# Nanobody variants against reactive intermediate/imine deaminase

The starting design is a 119-residue nanobody modelled against a patch of helices and loops on its target, reactive intermediate/imine deaminase.

Target sequence: MYKKEVIATDKAPKAIGPYSQAVKVGSWLFVSGQIPVDPATGEIVTGGIEKQTERVMENINNILIFSGMGLQDVIKTTIYLQNINEFAKFNETYAKFFPLEPPARATVEVSRLPKSVGIEIETIAYKE

Starting nanobody: QLQLVESGGGLVQPGGSLRLSCEASGFIVKITTTGWYRQAPGKQRELVAFITDKGFTYYADSVKGRFTISRDNAKNTVYLQMNSLRPEDTAIYYCAALTVRGEDSTQYWGKGTPVTVSS

This is the structural model for those sequences.
């Protein structure tokens, strides 16, 4: 029987509402959607979709590491883009973080994202 | 065509160090990520570390704090500094480079360099 374990690290943006950064149940980790906020300054990263994607992946990576996992344990990502026309630039940046056996993925355009960012990514990871 | 040549492997005692090199040669294409992978006998190939073209680095838990990946763009070479080596680090180490253009990606592999950590 596995209990819900709430994950919170200061190496990623703190949860500022009724949600956890991530929740671990047994070998499974469910990471809340990450947006391109610098955890040290609290500011949104500028420099377009490439810079925002890099920050999101770094935030995800830091949550994974804190949870005893890594990027290679990610099995599913869901990407929310403000502008689907930026897909190619997003994809080139995203691919750098999954050089082998990338996770299952969905990508959709949305009307708006929190704090008017260009991208949000949620992830599911599994590590025995 | 792009070729990757590993060097620096060998036999070393536990606690020792090795520095692996991966030099890209031939046609020089834009490489977005270079990684080191290893495969021990009877095991699946596993990611050890990677470095992106912007300098983001990633390390597997088993090597974090002991291994350091770095890049010298002038030499088209990526290094893996392996310190505090353990017998479980024994494997063939492969360099791989990822190129990505839009939706398309291609991965190139070196032939591997063996590393043995034994008394």

Numbering runs sequentially along each chain, not by an antibody scheme. All structures and effects on binding are computed, not measured.

The nanobody's CDR1 and CDR2 loops gather around target Lys96, while the aromatic residues Phe50, Phe56 and Tyr58 cover a surface that includes target Leu71, Phe97 and Pro99. CDR3 lies along the target helix bearing Phe87, Glu92 and Ala95. From the framework, Tyr37 meets target Leu100, and Asp61 forms a salt bridge with target Lys127.

Each variant is made from, and compared with, the best design so far, called the template.

## 1. Val29Ser

Val29, in CDR1, makes no steady contact with the target. With serine in its place, the modelled interaction is essentially unchanged. Serine finds no partner either, which probably explains why polarity matters little here. The template keeps valine.

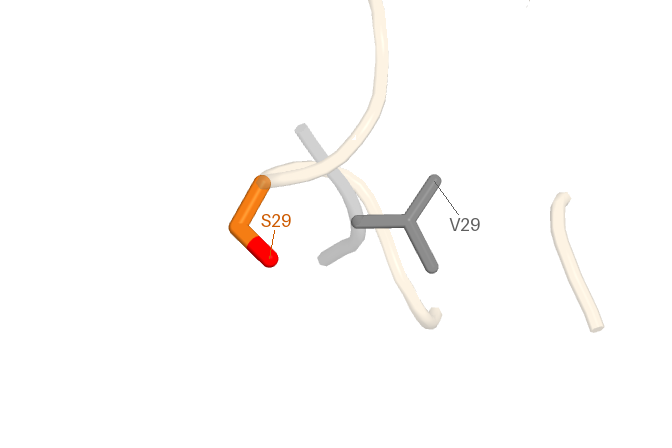
Val29Ser, with the old side chain gray and the new one orange; target residues, blue in other close-ups, are too distant to appear. Each close-up shows one of several predicted models, with close polar atoms joined by dashes; only those that persist from model to model count as bonds in the text.

## 2. Thr52Gln + Gly102Ala + Gln107Tyr

Thr52 in CDR2 rests against target Lys96. In CDR3, the Gly102 backbone hydrogen-bonds to target Asn91 and Glu92, and Gln107 to the backbone of target Pro99. The modelled interaction becomes far weaker, and the variant has no reliable pose. All three changes add bulk, so crowding is plausible, though none can be singled out.

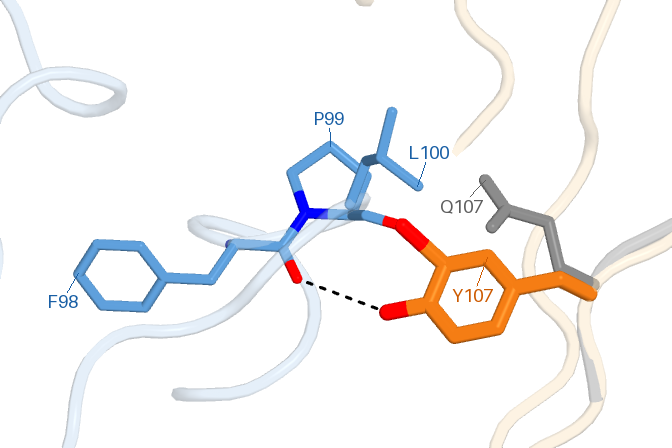
Gln107Tyr beside target Phe98, Pro99 and Leu100.

## 3. Phe50Trp + Thr52Glu + Phe56Lys

These changes all fall in CDR2. Phe50 lies against target Phe97 and Pro99, Thr52 against target Lys96, and Phe56 against target Glu58, Asn61, Leu71 and Phe97. Together they greatly weaken the modelled interaction. The new contacts are uncertain, but enlarging one ring and adding two charges may disrupt a closely fitted, partly nonpolar surface.

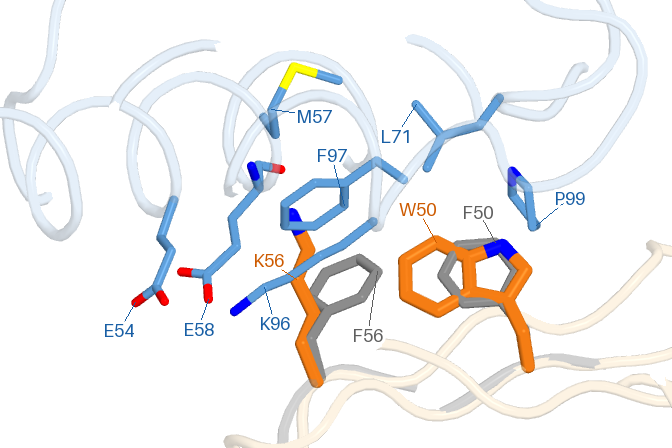
Phe50Trp and Phe56Lys, laid onto the template's pose, near target Glu58, Leu71, Phe97 and Pro99.

## 4. Phe56Arg + Val100Tyr + Glu103Thr

Phe56 covers the patch around target Leu71 and Phe97. In CDR3, Val100 touches target Glu92 and Ala95, and Glu103 touches target Phe87. The modelled interaction is weaker, with no dependable placement for the nanobody. Disturbed nonpolar packing in either loop could be responsible.

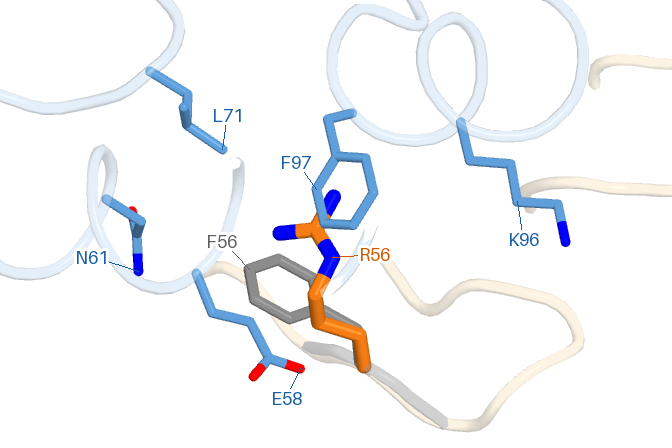
Phe56Arg, overlaid on the template's pose, among target Glu58, Asn61, Leu71 and Phe97.

## 5. Thr33Tyr

Thr33 in CDR1 sits against target Lys96 and Pro99 and hydrogen-bonds to the lysine's backbone. Tyrosine here makes the modelled interaction much weaker. No clear pose emerges, but a likely reason is size: tyrosine holds its hydroxyl at the far end of a ring, poorly placed to replace threonine's close-range bond.

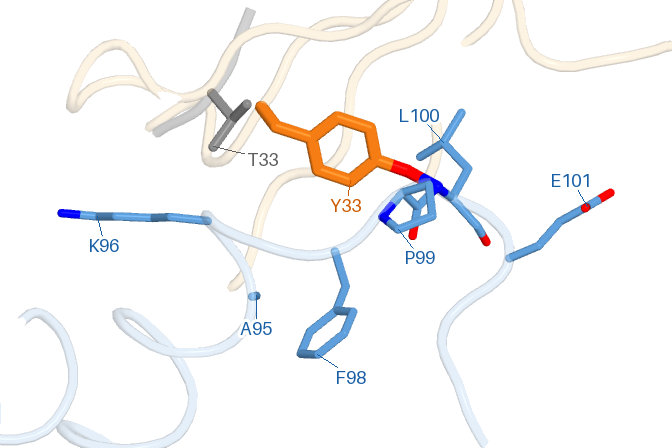
Thr33Tyr with target Ala95, Lys96, Pro99 and Leu100.

## 6. Thr32Asp + Thr52Arg + Glu103Ser

Thr32 in CDR1 and Thr52 in CDR2 both contact target Lys96, while Glu103 meets target Phe87. The result is a far weaker modelled interaction, without a trustworthy pose. Arginine might crowd and repel the target lysine, but the other two changes may also contribute.

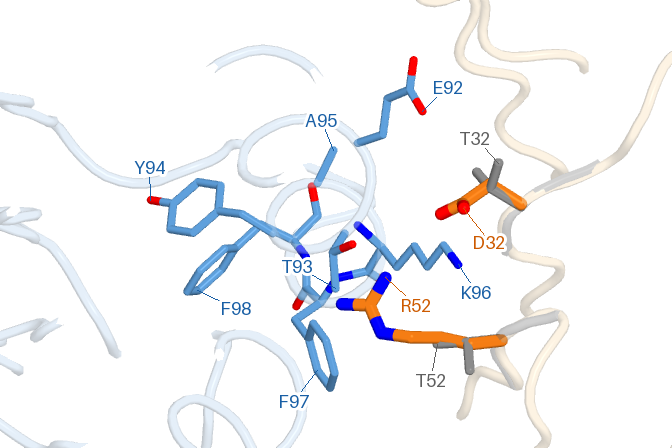
Thr52Arg and Thr32Asp, placed on the template's pose, near target Ala95, Lys96 and Phe97.

## 7. Val100Lys

Val100 leans on the target helix at Glu92 and Ala95. When it becomes lysine, the modelled interaction weakens. Lysine could in principle pair with the glutamate, but no settled pose supports this. A compact, branched side chain probably fits the helix better than a long, charged one.

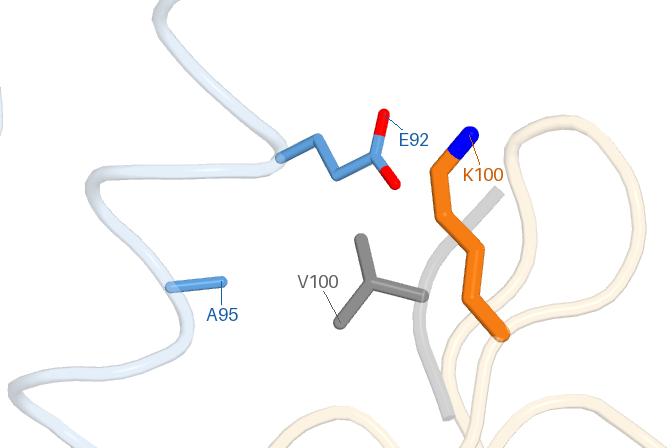
Val100Lys next to target Glu92 and Ala95.

## 8. Gly102Asp

Gly102 uses its backbone to hydrogen-bond with target Asn91 and Glu92. Aspartate gives a weaker modelled interaction and leaves the contacts unresolved. Its side chain may restrict the loop's shape or bring negative charge too near target Glu92.

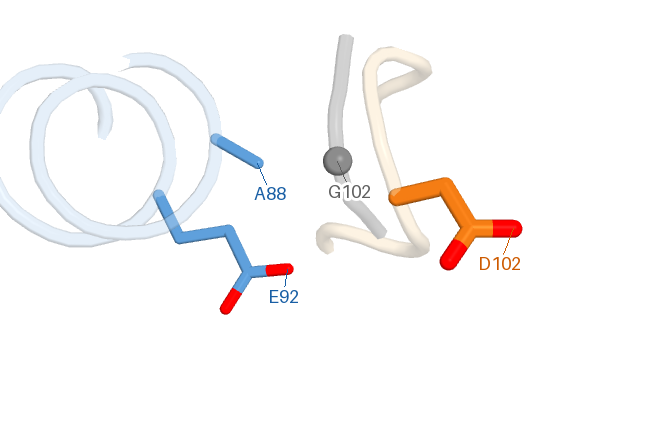
Gly102Asp near target Ala88 and Glu92.

## 9. Phe56His

Phe56 sits among target Glu58, Asn61, Leu71 and Phe97. With histidine, the modelled interaction weakens sharply, and the nanobody cannot be placed with confidence. Histidine is also a flat ring, but smaller and more polar, so this site appears to need phenylalanine's hydrophobic surface.

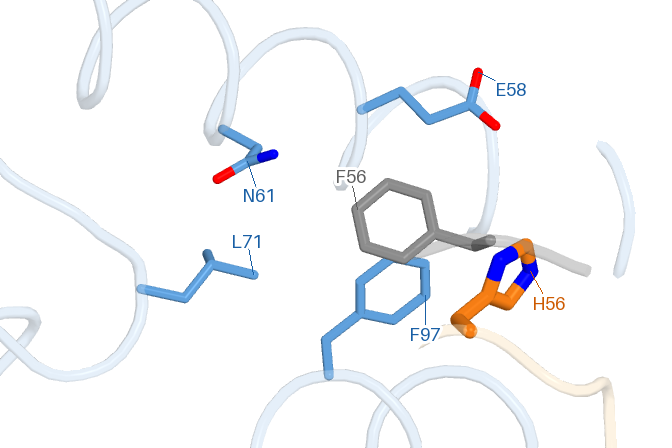
Phe56His among target Glu58, Asn61, Leu71 and Phe97.

## 10. Asp53Phe + Tyr58Arg + Glu103Arg

In CDR2, Asp53 forms a salt bridge with target Lys96, and Tyr58 lies across target Gly70, Leu71 and Gln72, hydrogen-bonding to the leucine's backbone. Glu103 contacts target Phe87. This variant's modelled interaction is far weaker and its pose uncertain. Losing the salt bridge is one possible cause; adding two bulky positive side chains is another.

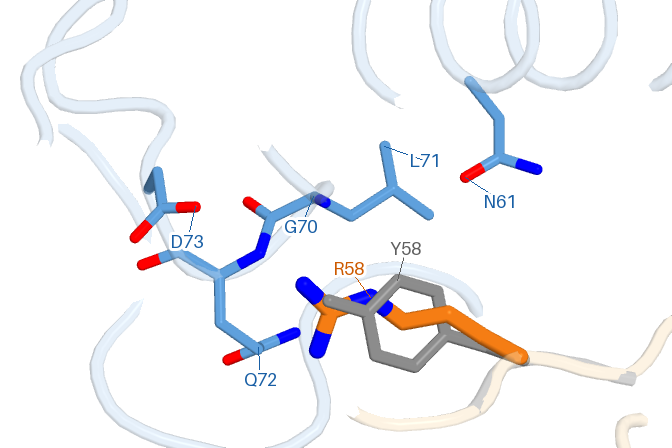
Tyr58Arg, laid onto the template's pose, beside target Gly70, Leu71, Gln72 and Asp73.

## 11. Gln107Ser

Gln107 reaches from CDR3 to hydrogen-bond with the backbone of target Pro99. Shortening it to serine leaves the modelled interaction about the same. Serine only grazes the proline, suggesting that the bond contributes little. Glutamine stays in the template.

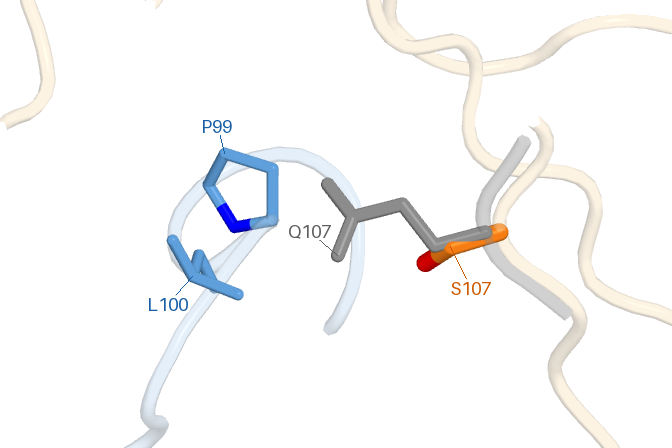
Gln107Ser with target Pro99 and Leu100.

## 12. Arg101Asp

Arg101 in CDR3 makes only glancing contact with target Glu92. Reversing its charge weakens the modelled interaction, and no reliable pose remains. So slight a contact hardly explains the loss, although aspartate could repel the glutamate without touching it. The starting design remains the template.

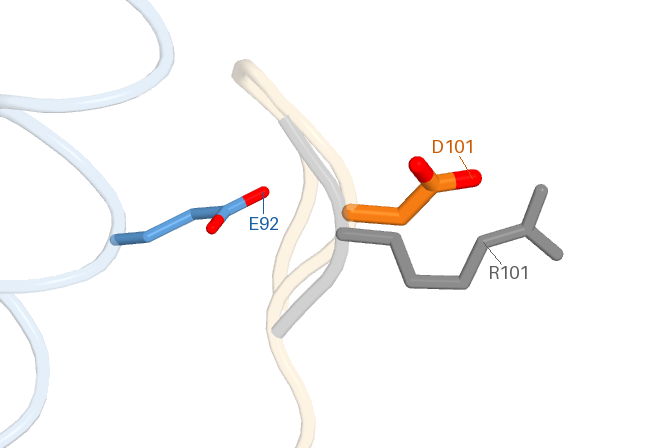
Arg101Asp near target Glu92.

## 13. Thr32Ala + Tyr58Asn + Val100Asn

Thr32 touches target Lys96, Tyr58 spans target Gly70 to Gln72, and Val100 rests on target Glu92 and Ala95. The modelled interaction gets stronger, and all three changes enter the template.

Ala32 still meets target Lys96. Asn58 exchanges tyrosine's contacts for a hydrogen bond to target Gln72, and Asn100 bonds to the backbone of target Glu92. Nearby, Gly102 loses its bond to target Asn91. An amide at binder position 58 may suit the glutamine opposite, since both can donate and accept hydrogen bonds, but this variant cannot assign the gain to any one change.

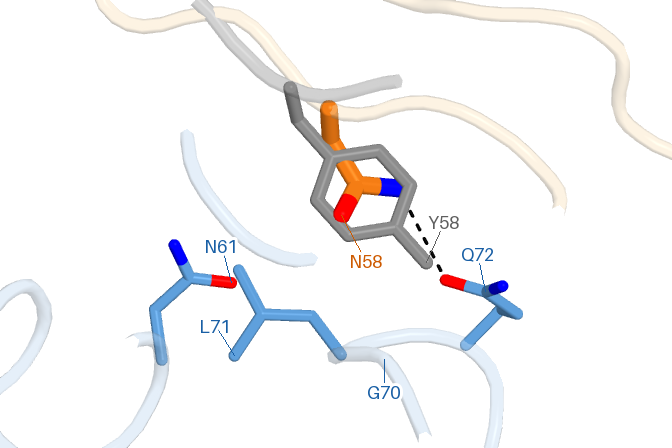
Tyr58Asn beside target Asn61, Gly70, Leu71 and Gln72.

## 14. Lys54Thr

Lys54 in CDR2 lies close to another positive charge, target Lys51. Threonine strengthens the modelled interaction and is carried forward. It only brushes target Glu54 and Lys96, so the benefit probably comes from relieving repulsion more than from adding contact.

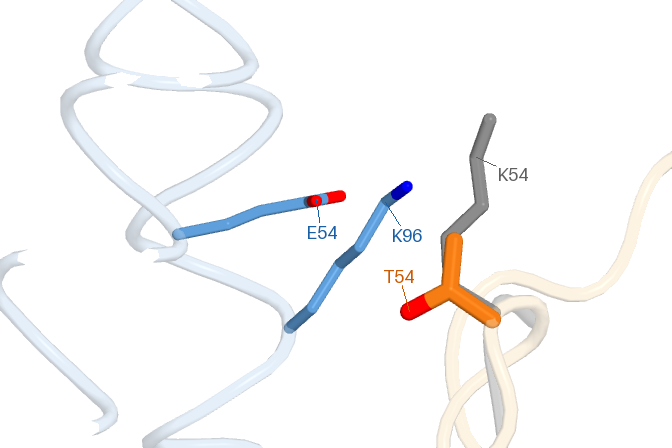
Lys54Thr near target Glu54 and Lys96.

## 15. Phe50Trp + Asn58Leu + Ser105Lys

Phe50 contacts target Phe97 and Pro99, Asn58 hydrogen-bonds to target Gln72, and Ser105 in CDR3 has no consistent partner. A much weaker modelled interaction follows, with no well-defined pose. Leucine cannot make asparagine's side-chain bond, and tryptophan may be too large. Variant 3 also carries Phe50Trp and fares badly, but neither variant isolates it.

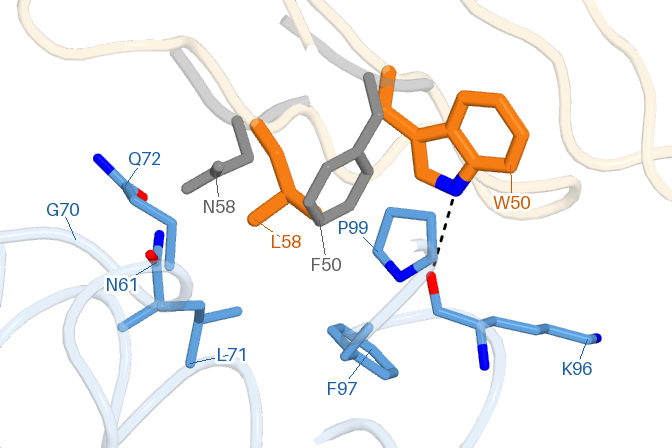
Asn58Leu and Phe50Trp with target Leu71, Gln72, Phe97 and Pro99.

## 16. Thr52Ser + Leu98Ile + Gly102Pro

Thr52 adjoins target Lys96, Leu98 in CDR3 fits against target Ala95 and Pro99, and the Gly102 backbone bonds to target Glu92. The modelled interaction weakens greatly, and the new contacts cannot be assigned. Proline stiffens the backbone and removes its amide hydrogen, which could disturb CDR3, though the two subtler changes may also cost packing.

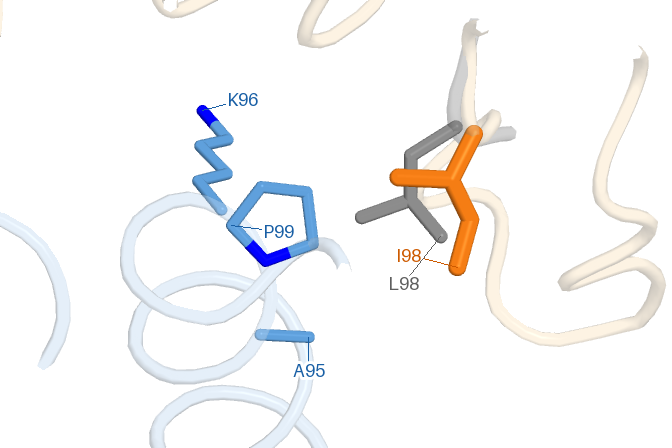
Leu98Ile, overlaid on the template's pose, with target Ala95, Lys96 and Pro99.

## 17. Asn100Val

Asn100 lies against target Glu92 and hydrogen-bonds to its backbone. Returning to valine makes the modelled interaction stronger, and the change is kept. Val100 again covers target Glu92 and Ala95, and Gly102 regains its bond to target Asn91. Nonpolar packing seems to suit this spot better, which suggests that the gain in variant 13 comes from Thr32Ala, Tyr58Asn or both.

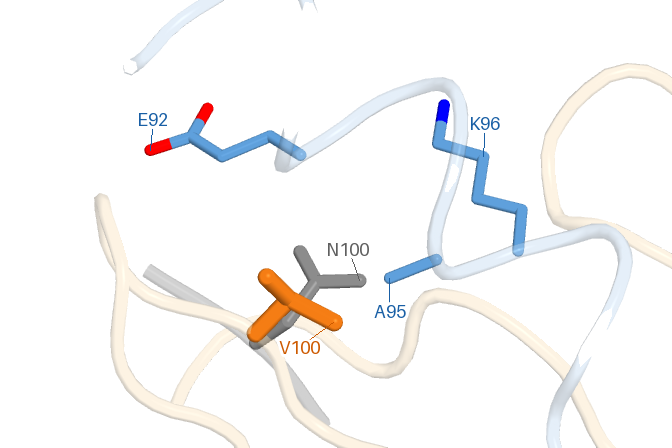
Asn100Val beside target Glu92, Ala95 and Lys96.

## The resulting design

Variant 17 ranks highest and differs from the start by Thr32Ala + Lys54Thr + Tyr58Asn. Its modelled interaction is far stronger than the starting design's, although confidence in the predicted interface is moderate.

Final nanobody: QLQLVESGGGLVQPGGSLRLSCEASGFIVKIATTGWYRQAPGKQRELVAFITDTGFTNYADSVKGRFTISRDNAKNTVYLQMNSLRPEDTAIYYCAALTVRGEDSTQYWGKGTPVTVSS

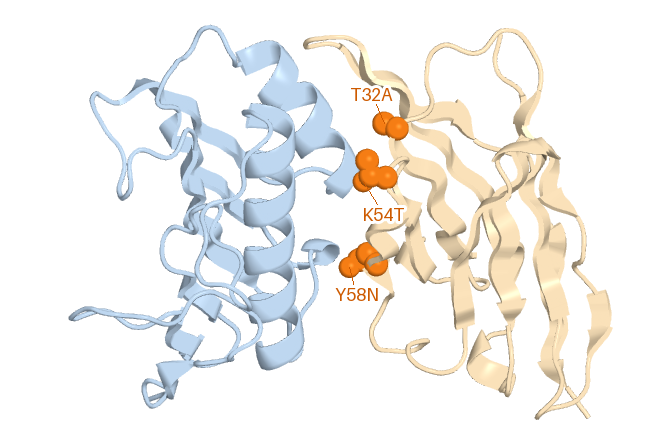
The final complex, with the target pale blue, the nanobody pale orange and the side chains that differ from the start as orange spheres.

## What this target wants from a binder

The predictions favor compact side chains around target Lys96: binder Thr33 to bond with its backbone, Ala32 and Thr52 alongside, and acidic Asp53 to pair with its charge. Over target Leu71, Phe97 and Pro99, they favor phenylalanine at binder positions 50 and 56, with the clearest evidence at 56. Along the target helix from Asn91 to Ala95, they favor the binder's nonpolar Leu98 and Val100, with Gly102 supplying backbone hydrogen bonds.

Neutral threonine is preferred to lysine at binder position 54, and Asn58 offers a polar partner for target Gln72. Preferences at binder positions 32, 50, 52, 53, 58 and 98 rest on combined changes and are less certain. Positions 29 and 107 tolerate serine.

The predictions argue against a bulky ring at binder position 33, polar or charged replacements for Phe56, lysine at 100 and replacing Gly102. They also disfavor positive charge near target Lys51 and added negative charge near target Glu92, even where direct contact is slight.